Q: One arginine stands out on this target, a positive charge on a helix beside small, greasy neighbours. What surrounds it, and what meets it? The target is a gene transfer agent family protein from Mangrovicoccus, possibly one domain of it, and the binder is a nanobody, each numbered sequentially along its chain.
Target sequence: MLGVLLKTLDGAEEYRLRFTTNAMVAFEEETGTTVLSVVKVFDKGNEAEIRFATVRMLAWACLLDGRPGITQVEAGEVIDACGGVARVMPAIGEAIRAAFPEEPGGKTRGNGRRAGKKPASTGAA
Starting nanobody: QVQLVESGGGLVQAGGSLRLSCAASRSISSIQIMGWYRQAPGKQRELVADILSDGSTNYADSVKGRFTIARDNAKNTAYLQMNSLKPEDTAVYYCNANRKFSIRPPLWGQGTQVTVSS

Folding the sequences together gives this model.
């Protein structure tokens, strides 16, 4: 099973988040901005530059594979049911990282990077 | 680098109590969520409880009414008070922290063993 599972706080529903190629295209068509520019803003973590509209749009795009036809308003309702932006953002982050499996560490060269020490992704910092 | 440091684990009799602490090794003003997960041998890691910077909490059904999570924002420390412990609570407990509005992976502690004897 591909994607990141996101559960509602009451445990009644699960949603699958996947940042597929089609999700990226949908995101770019709706926002007029590139995925990578948004990723850079979120990677910096400067909350003054982060817009809730962008977070909802990312959630919407990630939900499309499992829920075709979901609206942006419905994606906002999913965020709320799952505990709000604060609790949903880590799952969105995991879905984005899965779509861009590059390792930011790895200084220095060596181009062909050995698999990182541990693939326990969400557990390693 | 910032690390999470857990303390408070150990061996305790069934019905007893333990209090776990998780502190960032340096102050982090941007921690949004702190929480506790546990993993017993042969089982998947599961959420036990988490707490947001605004104080709102979430608990696994298996621990509601017995465990209480609290947070001291000035110290960037989370506490897990575990009362009425059962042998089923035996696990390695991991602290977890997520920064505000970040897509970077969460911070994890190394884990502390909690063992509840009959």
């Amino acid at each position: 099973m591909l994607g990141v599972l996101l559960k509602t706080l009451d445990g009644a529903e699960e949603y699958r988040l996947r940042f597929t190629t089609n999700a990226m295209v949908a995101f770019e068509e709706e926002t007029g901005t590139t995925v990578l520019s948004v990723v850079k803003v979120f990677d910096k973590g400067n909350e003054a530059e982060i817009r809730f509209a962008t977070v909802r749009m990312l959630a919407w795009a990630c939900l499309l594979d499992g829920r075709p036809g979901i609206t942006q308003v419905e994606a906002g309702e999913v965020i709320d049911a799952c505990g709000g932006v604060a609790r949903v953002m880590p799952a969105i982050g995991e879905a984005i990282r899965a779509a861009f499996p590059e390792e930011p560490g790895g200084k220095t060269r060596g181009n062909g990077r050995r698999a990182g020490k541990k693939p326990a992704s969400t557990g390693a910092a | 680098q910032v690390q999470l440091v857990e303390s408070g684990g150990g061996l305790v009799q069934a019905g007893g109590s333990l209090r776990l602490s998780c502190a960032a090794s340096r102050s982090i003003s941007s921690i949004q969520i702190m929480g506790w997960y546990r993993q017993a041998p042969g089982k998947q890691r599961e959420l036990v409880a988490d707490i947001l910077s605004d104080g709102s909490t979430n608990y696994a059904d298996s621990v509601k009414g017995r465990f209480t999570i609290a947070r001291d924002n000035a110290k960037n420390t989370a506490y897990l008070q575990m009362n009425s412990l059962k042998p089923e609570d035996t696990a390695v407990y991991y602290c977890n922290a997520n920064r505000k509005f970040s897509i970077r992976p969460p911070l994890w502690g190394q884990g502390t063993q909690v063992t509840v004897s009959s």

A: The arginine is the target's R87, and the nanobody's D50, in CDR2, forms a salt bridge with it. Close by lie the target's V85, A86 and P90. Further along are the acidic D43 and E47 and a nonpolar patch including V39, F42 and I96, which CDR3 covers. Nothing here has been measured in the laboratory: structures and outcomes alike are computed predictions.

Q: The first step makes two mutations together, Q32S in CDR1 and N58Y in CDR2. In the starting design, Q32 rests against the target's A86, while N58 has only slight contact with L9 and R87. What happens?

A: Predicted affinity increases, so this double mutant becomes the best design so far. S32 has no steady contact with the target, but Y58 now lies against L9. The pose shifts, and I103 gains a backbone-to-backbone hydrogen bond with F42. Tyrosine's larger aromatic ring may cover L9 better, though the two mutations arrive together and neither can be credited alone.

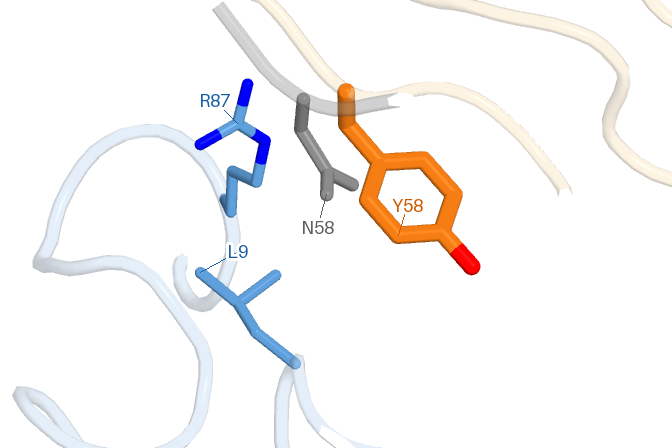
N58Y beside the target's L9 and R87, with the old side chain in gray, the new one in orange and target residues in blue. Each close-up shows one of several predicted models, with close polar atoms joined by dashes; only those that persist from model to model count as bonds in the text.

Q: Next comes K100D in CDR3. K100 lies along the target's E47 and forms a salt bridge with it. What does the swap do?

A: Predicted affinity decreases, and K100 stays. D100 puts a negative charge near the negative E47, so repulsion is a likely reason. The pose shifts, and R104 settles against the target's D43, which evidently doesn't make up for the change.

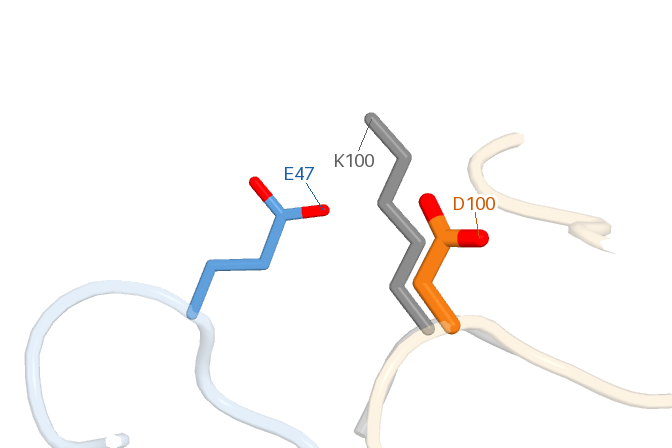
K100D near the target's E47.

Q: The same position now takes K100L, again giving up the lysine that pairs with E47. How does an uncharged side chain compare?

A: Predicted affinity increases, and K100L is carried forward. L100 turns to the target's V85 and A86, where a nonpolar side chain plausibly suits nonpolar neighbours. The pose shifts too: D50 adds packing against R87 and F101 reaches F42, while I103 loses its backbone bond with F42 and its contact with I96.

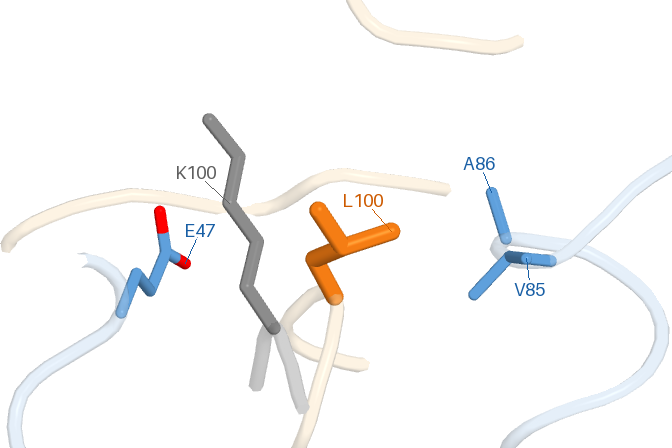
K100L with the target's E47, V85 and A86.

Q: In CDR2, L52 sits against the target's A86 and R87. The next step is L52Y. What follows?

A: Predicted affinity decreases sharply, so L52 remains. Y52 has only marginal contact with G83 and A86. Around it, I33 moves from R87 to A86, D50 loses its packing against R87, and L100 loses V85. New contacts elsewhere, from Q44 to K7 and from P106 to P90, don't offset this. Tyrosine is probably too bulky or too polar for leucine's place.

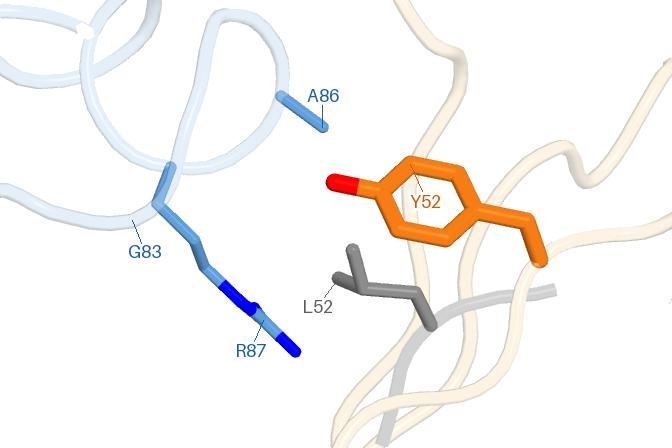
L52Y near the target's G83, A86 and R87.

Q: I103, in CDR3, nestles among the target's V39, F42, D43 and G93, and its backbone hydrogen-bonds to R97. What does I103D do in the best design so far?

A: A sharp drop: predicted affinity decreases so much that I103 is kept, and the model no longer places the nanobody with confidence. New contacts therefore can't be read. An inference from charge is that aspartate is poorly suited to a largely nonpolar pocket that also holds the negative D43.

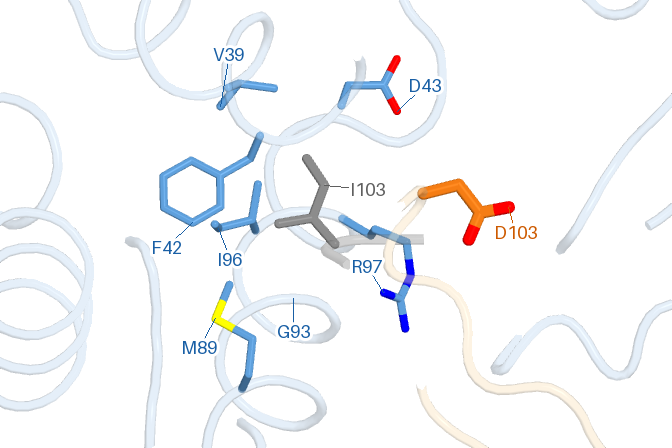
I103D laid onto the earlier design's pose, with the target's V39, F42, D43 and R97 among the residues drawn.

Q: Back at position 100, L100 touches the target's V85 and A86. What does a much larger nonpolar residue do there, in L100W?

A: It costs a great deal: predicted affinity decreases sharply, and L100 stays. W100 keeps A86 but exchanges V85 for E47, and the pose shifts. Tryptophan's size is the likeliest problem, since leucine already fills this spot.

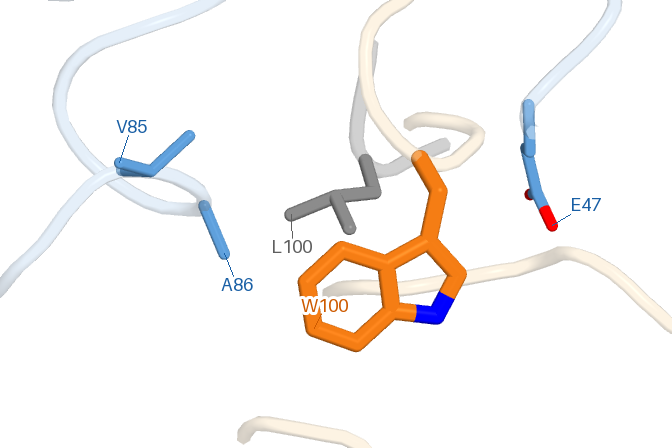
L100W with the target's E47, V85 and A86.

Q: The next step pairs I103M with R104G. I103 has the contacts already described, while R104 makes a salt bridge with the target's D43 and a backbone hydrogen bond to R97. What is the result?

A: Predicted affinity decreases sharply, and neither mutation is kept. M103 finds F42, M89 and I96 and retains the backbone bond to R97, whereas G104 is left with only faint contact with D43 and R97. Glycine has no side chain to pair with D43, which may explain much of the loss, but the pair can't be separated.

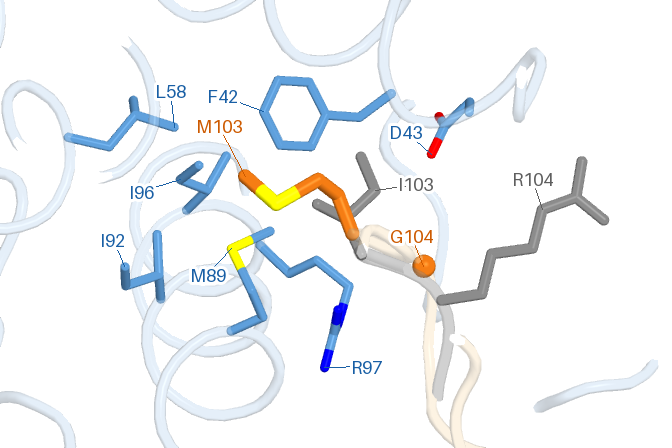
I103M and R104G around the target's F42, D43, M89, I96 and R97.

Q: F101 in CDR3 reaches the target's F42, E47, I50, F52, V55 and V85. What does F101H change?

A: Predicted affinity decreases sharply, leaving F101 in place. H101 holds on to E47 and I50 but loses the other four, and L100 swings from V85 and A86 to E47. Histidine is smaller and more polar than phenylalanine, so it probably suits this nonpolar surface less well.

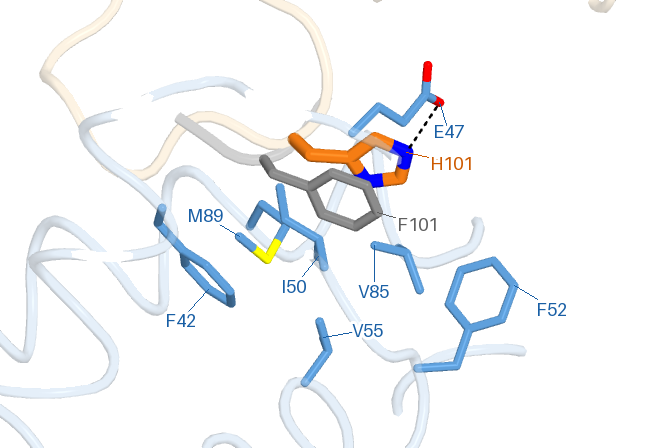
F101H among the target's F42, E47, I50, F52, V55 and V85.

Q: Now two neighbours change together, L100V and F101Y. L100 lies against V85 and A86, and F101 spans the six residues just named. How does the pair fare?

A: Again predicted affinity decreases by a large margin, and the best design so far is unchanged. V100 has no lasting contact with the target. Y101 keeps E47, I50, F52 and V85 but loses F42 and V55, while I103 gains I96. Valine may be too short to reach its neighbours, though the separate shares of the two mutations remain unknown.

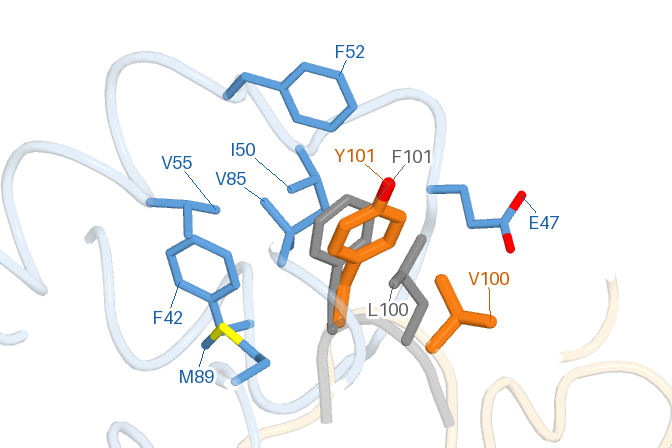
L100V and F101Y with the target's F42, E47, I50, F52, V55 and V85.

Q: The next mutation concerns the opening arginine: D50G. D50 both packs against R87 and forms the salt bridge with it. What happens without it?

A: Predicted affinity decreases sharply, so D50 stays. G50 makes no steady contact, and the pose shifts: I33 moves from R87 to A86, L52 loses R87, and Y58 leaves L9 for R87. The likely reason is that R87 loses its negatively charged partner.

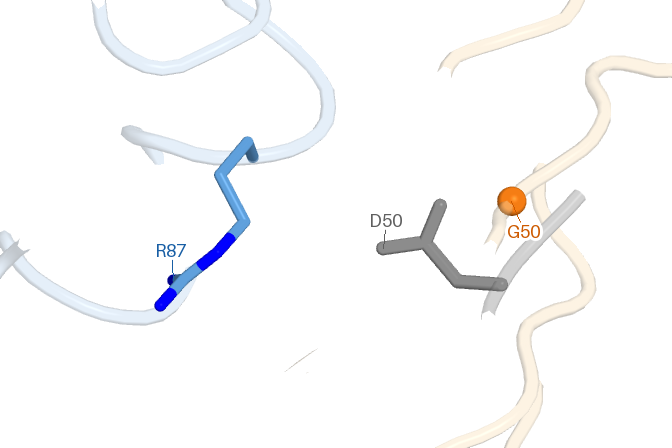
D50G beside the target's R87.

Q: L52 returns, this time as L52F. It still contacts A86 and R87 in the best design so far. Does an aromatic ring without tyrosine's hydroxyl fare differently?

A: Not in outcome: predicted affinity decreases sharply, and L52 is retained. The predicted pose is too uncertain to read new contacts. As phenylalanine lacks the hydroxyl, the bulk of an aromatic ring is a plausible common problem for both replacements.

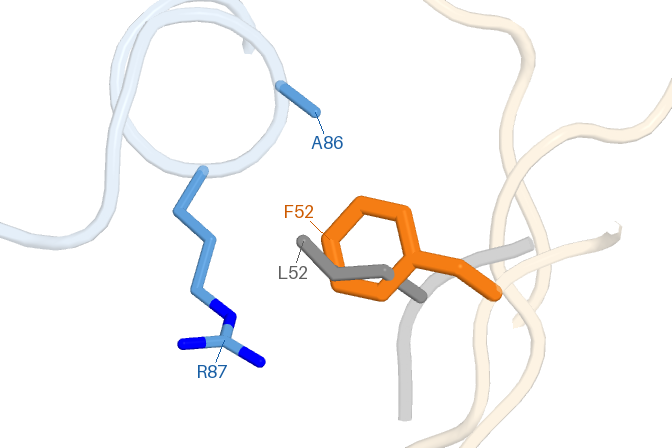
L52F near the target's A86 and R87.

Q: Another pair follows, I103G with R104Q. I103 fills the pocket around F42 and G93, R104 pairs with D43, and both backbones bond to R97. What is predicted?

A: Predicted affinity decreases sharply once more, and both original residues stay. No reliable pose emerges, so the contacts can't explain the result. Glycine removes the nonpolar side chain and glutamine removes the positive charge; either could matter, and this step can't say which.

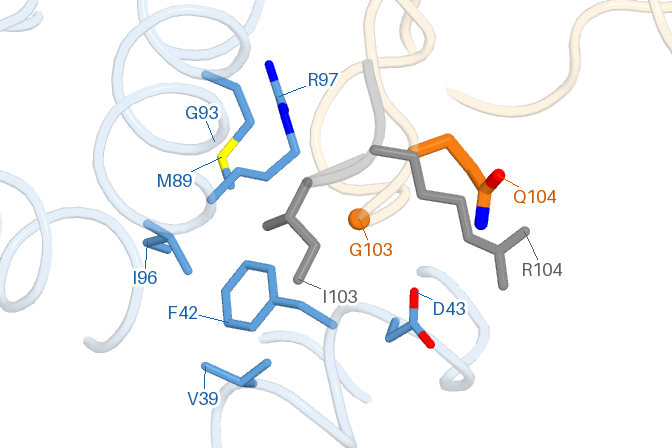
I103G and R104Q laid onto the earlier design's pose, with the target's F42, D43, G93 and R97 among the residues drawn.

Q: Y58, which lies against the target's L9, now goes back to the starting residue: Y58N. What changes?

A: Predicted affinity stays about the same, and Y58 is kept. N58 still rests against L9, which fits the near-neutral result. The tyrosine therefore seems to matter little in this design, though that doesn't settle what drove the first step.

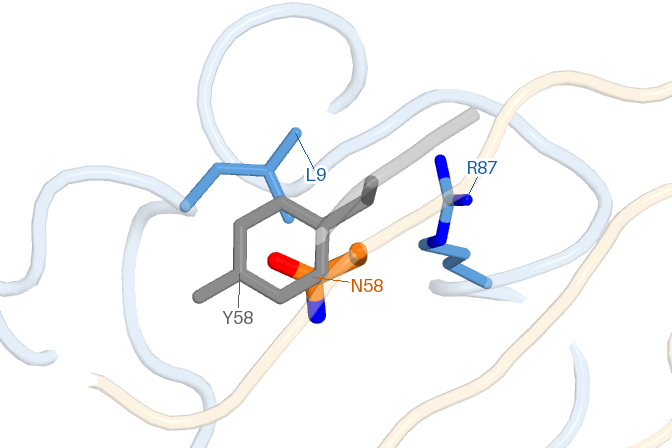
Y58N with the target's L9 and R87.

Q: N98, in CDR3, touches the target's P90. The mutation is N98H. How does it do?

A: Predicted affinity increases, and N98H joins the best design so far. H98 keeps P90 and adds M89. Its larger, aromatic side chain probably covers more of this nonpolar patch.

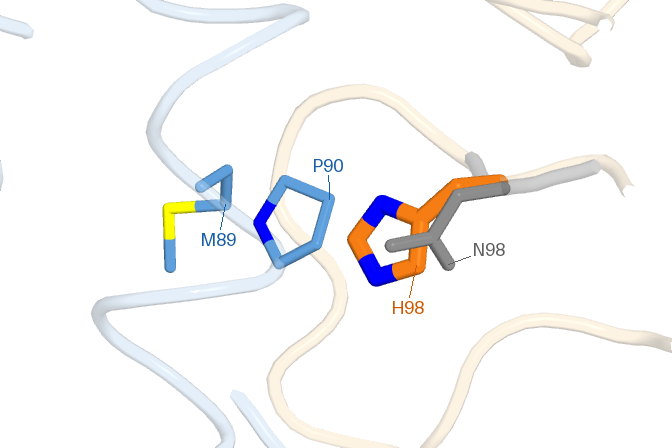
N98H with the target's M89 and P90.

Q: Then I33P, in CDR1, where I33 sits against the target's R87. What does proline do?

A: Predicted affinity decreases sharply, so I33 stays. P33 contacts P90 instead of R87. I103 regains its backbone bond with F42 and touches I96, and R104's side chain bonds to D43's backbone. Against that, H98 loses M89 and L100 loses both V85 and A86. Those losses may outweigh the gains, but the contacts don't show why proline causes them.

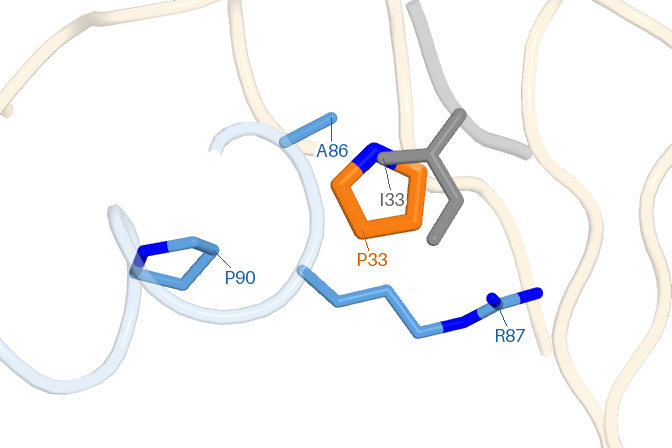
I33P near the target's A86, R87 and P90.

Q: That is the last step. Which design comes out best overall?

A: The one carrying Q32S, N58Y, K100L and N98H. Compared with the start, its predicted affinity increases greatly, and its modelled interface is confident.
Final nanobody: QVQLVESGGGLVQAGGSLRLSCAASRSISSISIMGWYRQAPGKQRELVADILSDGSTYYADSVKGRFTIARDNAKNTAYLQMNSLKPEDTAVYYCNAHRLFSIRPPLWGQGTQVTVSS

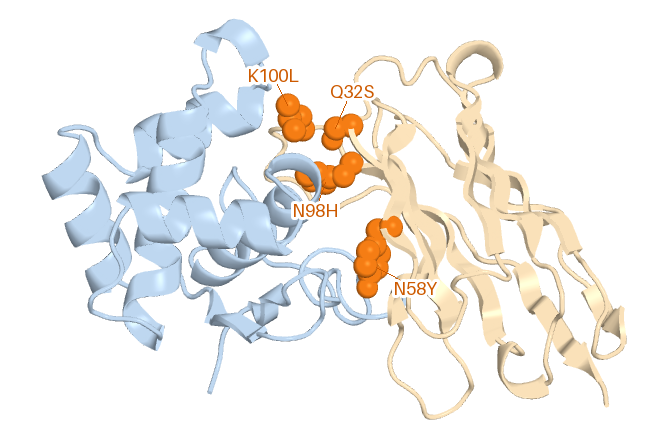
The whole final complex, with the target in pale blue, the binder in pale orange and the side chains that differ from the start as orange spheres.

Q: What, then, does this target want from a binder?

A: The predictions favor a negative charge at position 50 to meet R87, and leucine at 52, where both larger aromatics do badly. At 100 they favor a mid-sized nonpolar side chain for V85 and A86: leucine beats lysine, while aspartate and tryptophan lose ground. Valine there is tested only alongside F101Y, so its own effect is open.

Position 101 favors phenylalanine over the more polar histidine, with tyrosine's effect likewise unresolved. Position 103 favors isoleucine, and a negative charge there is best avoided. Keeping arginine at 104, opposite D43, looks prudent, but its replacements were only tried with changes at 103. Histidine at 98 is favored over asparagine, and isoleucine at 33 over proline. Position 58 accepts asparagine or tyrosine about equally, and the value of serine at 32 is never isolated.